Client: Which surface of the target does the binder cover?

Consultant: A mostly helical patch, with a bit of adjoining loop, on a helix-turn-helix transcriptional regulator from Treponema. The binder is a nanobody.

Client: The target sequence is: MQVDYTKLWSRYKEMGHKNKTDLIEMAGISTNILAKLTKGEFISMDSIQRICKALNCDVGDICVINNVEG

The starting nanobody is: EVKLVESGGGLVQPGGSLRLSCAASGSLSSLVVVGWYRQTPGKQRDLVADIIGETSTDYGDSVKGRFTISRDNTKNTVYLQMNSLKPEDTAVYYCYGYDEDGRKYWGQGTQVTVSS

The predicted pose of the binder on its target:
């Protein structure tokens, strides 16, 4: 897992949203981007911007980059 | 074109179990999201469960721990195993999917009735 998106889903749930697929329409992201979020994969900064706009937050509020070795 | 057809609904007593199946007429693997919604008369459809990609599952709060969703791409089928059924689970259950282009597909629904 390259990116930990736990913060995204925690904030999403706190805002009252229960269905992850609603993020597709809310943020204007593709189904493939949604799948990448659930797998912990890299997504474009454009996709990050769209998500942050929908959730009224910044990049650090939705993810943590896994750069730690050992 | 993908068509979704639900089966396995019926009448069951409280505490019983039921397994719903959703057969895809196209390729199930073309769907990025597959899942189930349910609807009681006069209410909007509520999420029961879905699978995003191959492994990410979500459940509605009222069914968590009792229902299990799975997909079998070799059989072109999505399953919903429903255990510990309650009268509140009575509804029409709809299979749904999203493809990579964002197209939504819905089945026509199967009735589940939980009553003694």
């Amino acid at each position: 897992m390259q990116v930990d998106y736990t913060k995204l889903w925690s904030r999403y749930k706190e805002m009252g949203h229960k269905n992850k697929t609603d993020l597709i329409e809310m943020a204007g992201i593709s189904t493939n981007i949604l799948a990448k979020l659930t797998k912990g994969e890299f997504i474009s900064m454009d996709s990050i911007q769209r998500i942050c706009k929908a959730l009224n937050c910044d990049v650090g509020d939705i993810c943590v980059i896994n750069n730690v070795e050992g | 074109e993908v068509k979704l057809v639900e089966s396995g609904g019926g009448l069951v007593q409280p505490g019983g179990s039921l397994r719903l199946s959703c057969a895809a007429s196209g390729s199930l693997s073309s769907l990025v999201v597959v899942g189930w919604y349910r609807q009681t008369p006069g209410k909007q459809r509520d999420l029961v469960a879905d699978i995003i990609g191959e492994t990410s599952t979500d459940y509605g709060d009222s069914v968590k721990g009792r229902f299990t969703i799975s997909r079998d791409n070799t059989k072109n089928t999505v399953y919903l195993q429903m255990n510990s059924l309650k009268p509140e689970d009575t509804a029409v259950y709809y299979c749904y999917g999203y493809d990579e282009d964002g197209r939504k597909y819905w089945g026509q629904g199967t009735q589940v009735t939980v009553s003694s």

How should I read the results?

Consultant: All structures and outcomes are computed predictions, and none has been checked by experiment. Numbering is sequential along each chain, with no antibody scheme. Each trial modifies the best design so far and is compared with it.

Client: What does V32Y+D58E do?

Consultant: The binder's Val32, in CDR1, rests against target Thr31, and Asp58, in CDR2, forms a salt bridge with target Lys20. Predicted affinity falls sharply. No reliable complex emerges, so crowding by either larger side chain is only a guess.

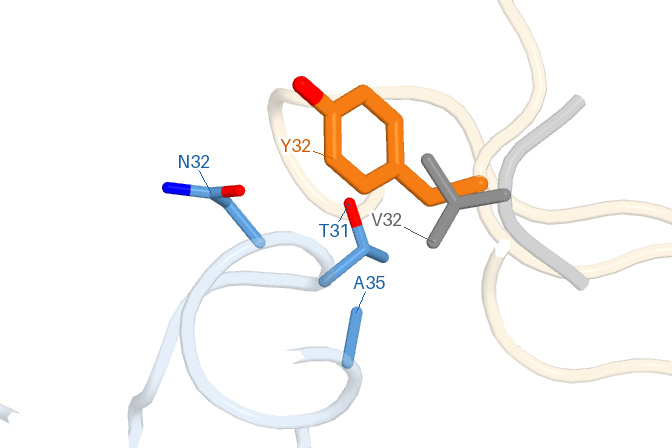
V32Y near target Thr31, Asn32 and Ala35, with the old side chain gray, the new one orange and target residues blue. In every panel, a dashed line is a polar contact in that particular model; only those that persist from model to model count as bonds in the text.

Client: And D58Y+Y96S?

Consultant: Asp58 pairs with target Lys20, while Tyr96, in CDR3, grazes target Thr21. This variant ranks worse. Its placement is uncertain; losing the charge pair may matter, but Ser96 could also be responsible.

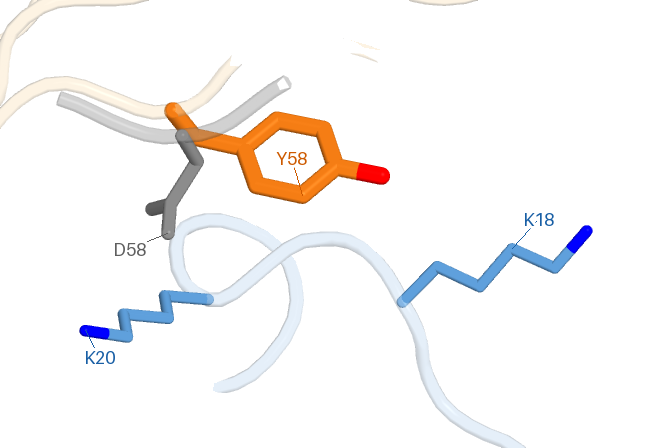
D58Y beside target Lys18 and Lys20.

Client: What about S56A+Y98E?

Consultant: Ser56, in CDR2, touches target Thr38, and Tyr98, in CDR3, lies across target Thr21, Ile24 and Thr31. The pair is predicted to impair binding severely. Without a dependable structure, I can only suspect that glutamate's charge suits those methyl-bearing neighbours poorly.

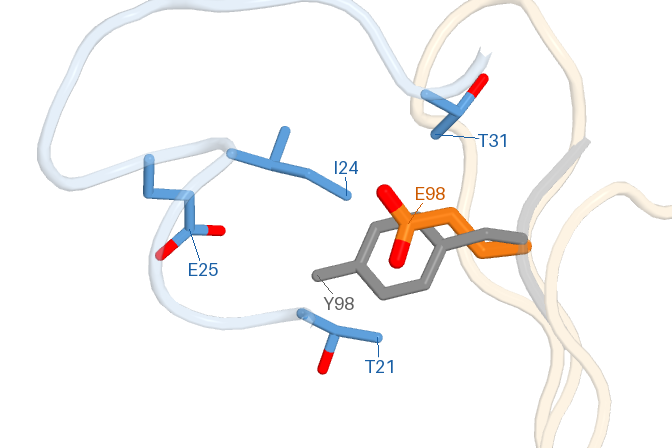
Y98E laid onto the earlier pose, with target Thr21, Ile24, Glu25 and Thr31.

Client: How does I52F+S56N fare?

Consultant: Ile52, in CDR2, nestles among target Lys20, Thr21, Leu34, Ala35 and Thr38, the last of which Ser56 also touches. The variant ranks far worse. It cannot be placed with confidence; a rigid ring may not fit Ile52's niche, though Asn56 clouds that inference.

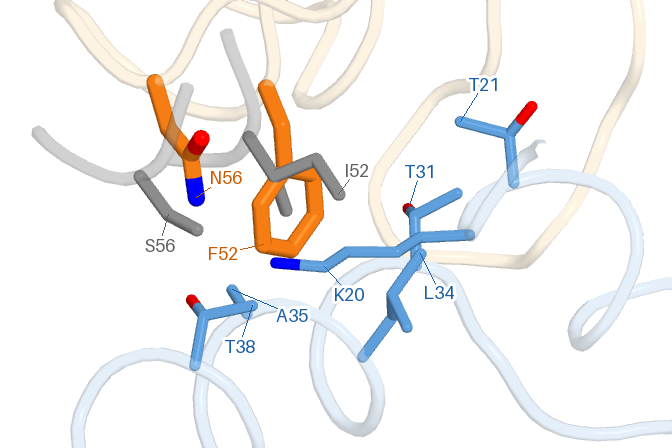
I52F+S56N among target Lys20, Leu34, Ala35 and Thr38.

Client: And Y98M alone?

Consultant: It replaces the ring lying over target Thr21, Ile24 and Thr31. Predicted affinity rises, and Met98 is carried forward. It retains Ile24 and Thr31 but leaves Thr21, and the binder's framework Tyr37 loses its hydrogen bond to target Asn19. Those losses don't explain a gain; perhaps a flexible, nonpolar chain fits more comfortably.

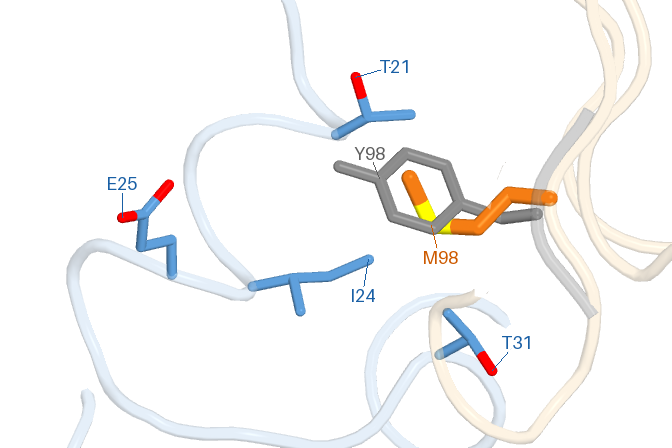
Y98M with target Thr21, Ile24 and Thr31.

Client: What happens with D50Q+T55D?

Consultant: Both are in CDR2, where Asp50 skims target Thr21 and Thr55 has no consistent partner. Together they are predicted to improve binding, and both stay. Gln50 hydrogen-bonds to target Asn19, as Tyr37 does once more, while Asp55 finds no regular contact. The binder's Glu54 gains a salt bridge to target Lys39 as Asp58 loses its bridge to Lys20. Glutamine's longer reach plausibly helps, but neither substitution is tested alone.

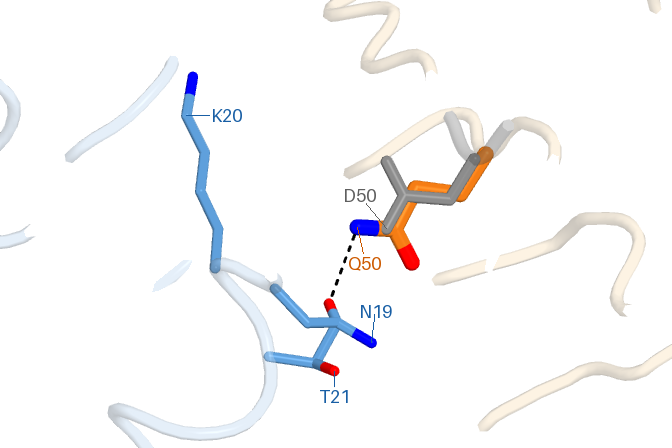
D50Q near target Asn19, Lys20 and Thr21.

Client: What of E54L+D99L?

Consultant: Glu54, in CDR2, holds that bridge to target Lys39, and Asp99, in CDR3, hydrogen-bonds through its backbone to target Thr31. The result is predicted to bind much worse. Neither leucine engages the target steadily, and the binder shifts. Asp55 takes over Lys39, Asp58 bridges Lys20 again and Ser56 meets Ala35, but Ile52 loses Lys20 and Thr38, and Met98 loses Ile24. The new contacts apparently cannot replace the old anchoring.

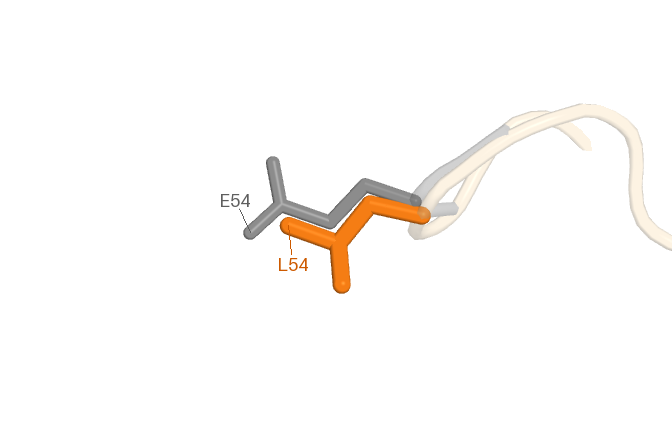
E54L with the old binder laid onto the new pose, and no target residue close enough to draw.

Client: And V33I+D101F?

Consultant: Val33, in CDR1, leans on target Thr21, and Asp101, in CDR3, only brushes target Thr31. This ranks better and becomes the best design so far. Both new residues keep those contacts. Gln50 adds a hydrogen bond to target Thr21 and the binder's Lys104 bridges to target Glu25, while Met98 loses Ile24 and Glu100 loses a hydrogen bond to target Asn32. Fuller packing at 33 or removing a charge at 101 could be responsible.

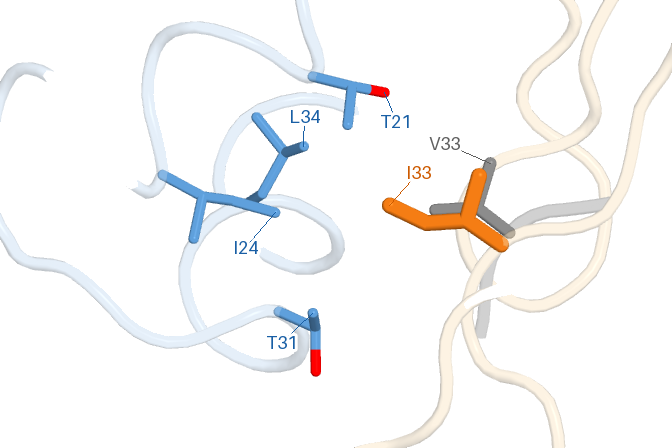
V33I with target Thr21, Ile24, Thr31 and Leu34.

Client: How about I52A+D99E?

Consultant: Ile52 now contacts target Lys20, Leu34, Ala35 and Thr38, and Asp99's backbone bonds to target Thr31. Predicted affinity falls steeply. No trustworthy arrangement appears. Alanine probably leaves the niche underfilled, though Glu99 might also disturb its loop.

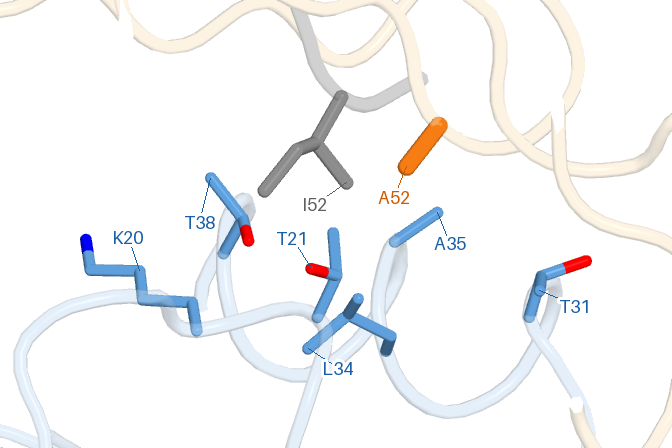
I52A amid target Lys20, Leu34, Ala35 and Thr38.

Client: What does S56D+R103N change?

Consultant: Ser56 hydrogen-bonds to target Thr38 at this stage, and Arg103, in CDR3, has no stable target contact. The pair is predicted to impair binding. Asp56 forms a salt bridge with target Lys20 and touches Thr38 without the hydrogen bond, while Asn103 stays unengaged. That trade may be unfavourable, or Arg103 may matter indirectly.

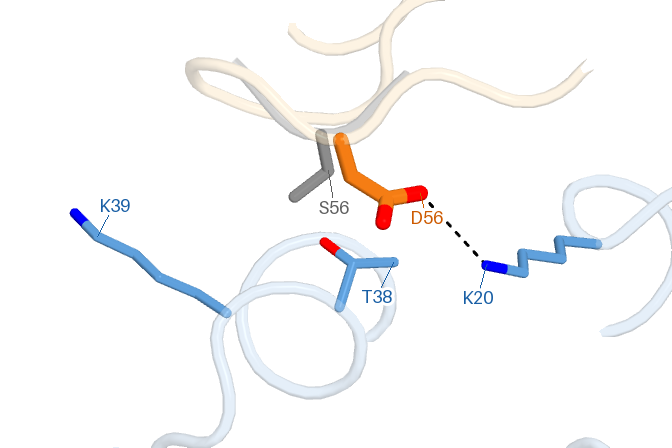
S56D with target Lys20, Thr38 and Lys39.

Client: And D58N+G102D?

Consultant: Asp58 rests against target Lys20, and Gly102, in CDR3, lightly touches target Thr31. The variant ranks far worse. Asn58 still meets Lys20, and Asp102 hydrogen-bonds to Thr31, including its backbone. However, Glu100's backbone bond to Thr31 disappears, as does Ser56's bond to Thr38. Replacing glycine may strain the loop, and neutralising position 58 may weaken attraction to the lysine.

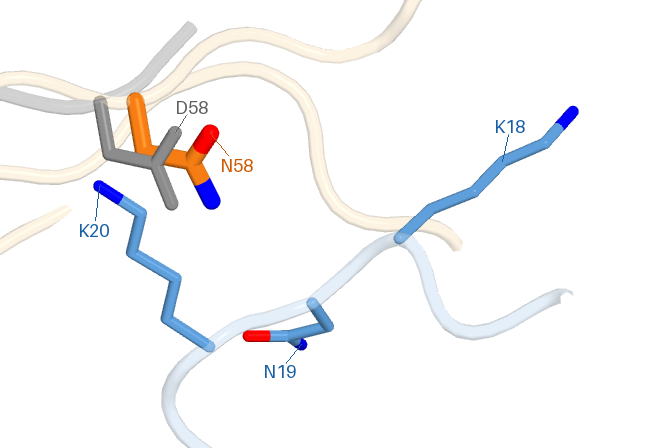
D58N near target Lys18, Asn19 and Lys20.

Client: What comes of V32I+Y96F?

Consultant: Val32 sits against target Thr31, and Tyr96 just reaches target Thr21. This one is predicted to bind better, so both substitutions are kept. Ile32 holds Thr31, Phe96 makes no lasting contact, and Met98 regains Thr21. A modest enlargement at 32 may fit where tyrosine's bulk would not, though dropping the hydroxyl at 96 could contribute too.

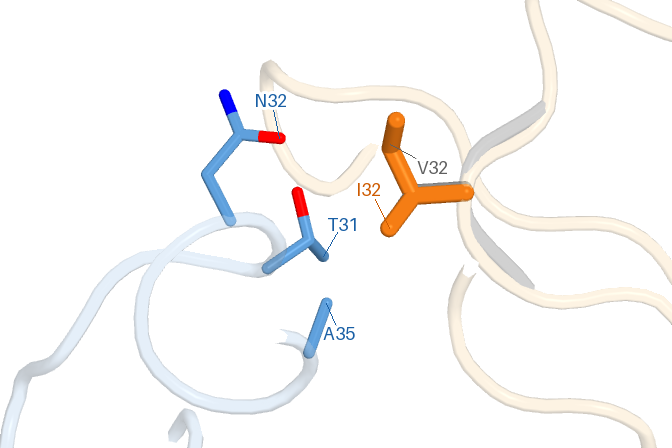
V32I beside target Thr31, Asn32 and Ala35.

Client: And E54D?

Consultant: It shortens the acid paired with target Lys39. Predicted affinity is essentially unchanged, and Glu54 stays. Aspartate makes the same salt bridge, presumably because the flexible lysine accommodates either length.

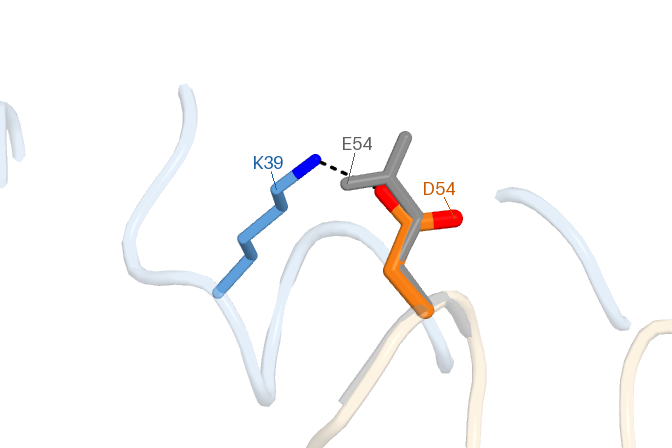
E54D with target Lys39.

Client: What about I52W?

Consultant: Ile52 fills the space between target Lys20, Leu34, Ala35 and Thr38. Tryptophan is predicted to impair binding greatly, this time with no second substitution involved. The complex is too uncertain to read contacts from, but a snug, size-limited niche would fit the phenylalanine and alanine results too.

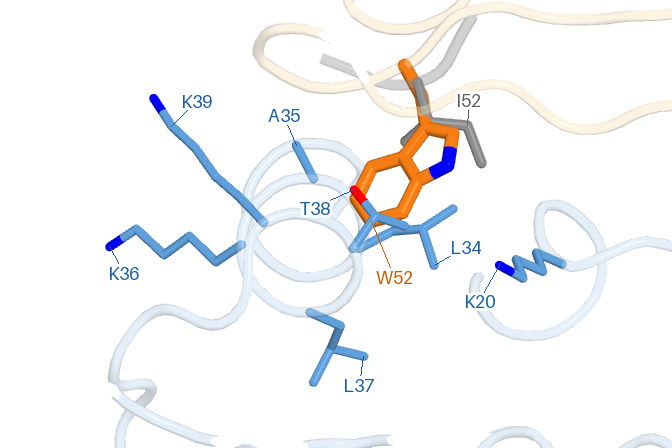
I52W laid onto the earlier pose, with target Lys20, Leu34, Ala35 and Thr38.

Client: How does M98I+E100D do?

Consultant: Met98 spans target Thr21 and Thr31. Glu100, in CDR3, bonds through its backbone to Thr31 and again hydrogen-bonds to target Asn32. Predicted affinity falls. Ile98 keeps only Thr31, and Asp100 merely grazes its two partners. Both replacements are shorter, so lost reach is a likely cause.

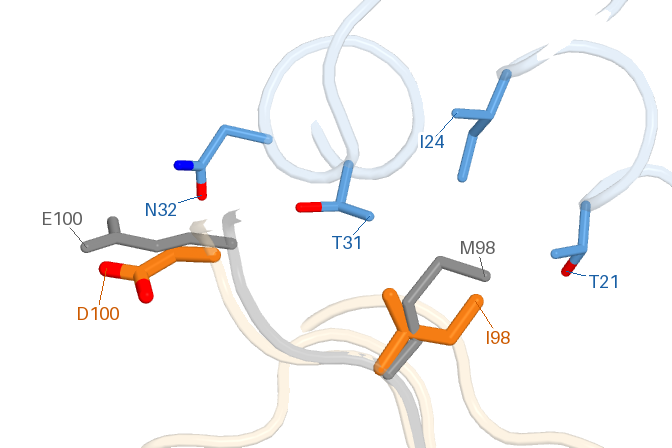
M98I+E100D with target Thr21, Ile24, Thr31 and Asn32.

Client: And F101Y?

Consultant: Phe101 makes only glancing contact with target Thr31. The variant ranks about the same, so phenylalanine remains. Tyr101 is equally peripheral, and its hydroxyl seems to find no partner.

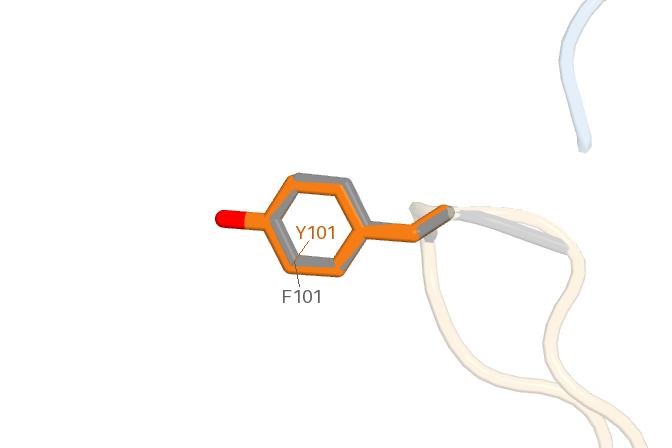
F101Y, with no target residue near enough to be drawn.

Client: Which design is best overall?

Consultant: The one combining V32I+V33I+D50Q+T55D+Y96F+Y98M+D101F. It ranks far better than the start, with a confidently predicted interface.

Its sequence is: EVKLVESGGGLVQPGGSLRLSCAASGSLSSLIIVGWYRQTPGKQRDLVAQIIGEDSTDYGDSVKGRFTISRDNTKNTVYLQMNSLKPEDTAVYYCFGMDEFGRKYWGQGTQVTVSS

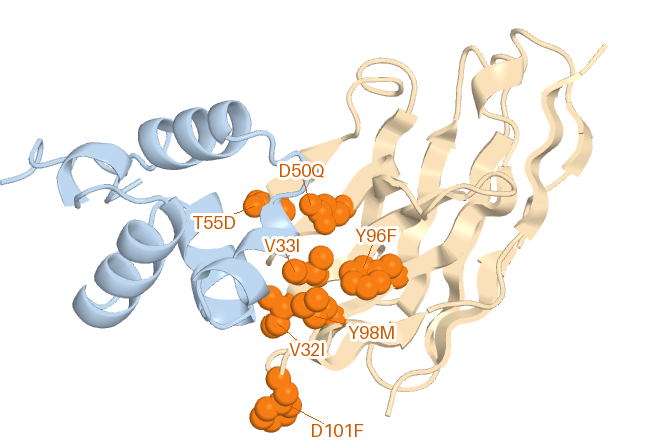
The whole final complex, with the target pale blue, the binder pale orange and side chains that differ from the start as orange spheres.

Client: So what does this target want from a binder?

Consultant: The predictions favor medium-sized nonpolar side chains at the centre: binder Ile52 among target Lys20, Leu34, Ala35 and Thr38, Ile32 on Thr31, Ile33 on Thr21, and flexible Met98 across both threonines.

Around these, they favor polar partners with enough reach. Binder Gln50 bonds to target Asn19 and Thr21, with framework Tyr37 and Leu47 also meeting Asn19. Either acid at 54 pairs with target Lys39, and Asp58 lies against Lys20. The backbones of Asp99 and Glu100 hold target Thr31, and Glu100 also reaches Asn32.

The clearest thing to avoid is tryptophan at 52. Paired substitutions argue less firmly against phenylalanine or alanine there, tyrosine at 32, glutamate or isoleucine at 98, shortening Glu100, and replacing Ser56, Asp58, Asp99 or Gly102. A new salt bridge or hydrogen bond is not favored when it comes at the expense of these existing contacts.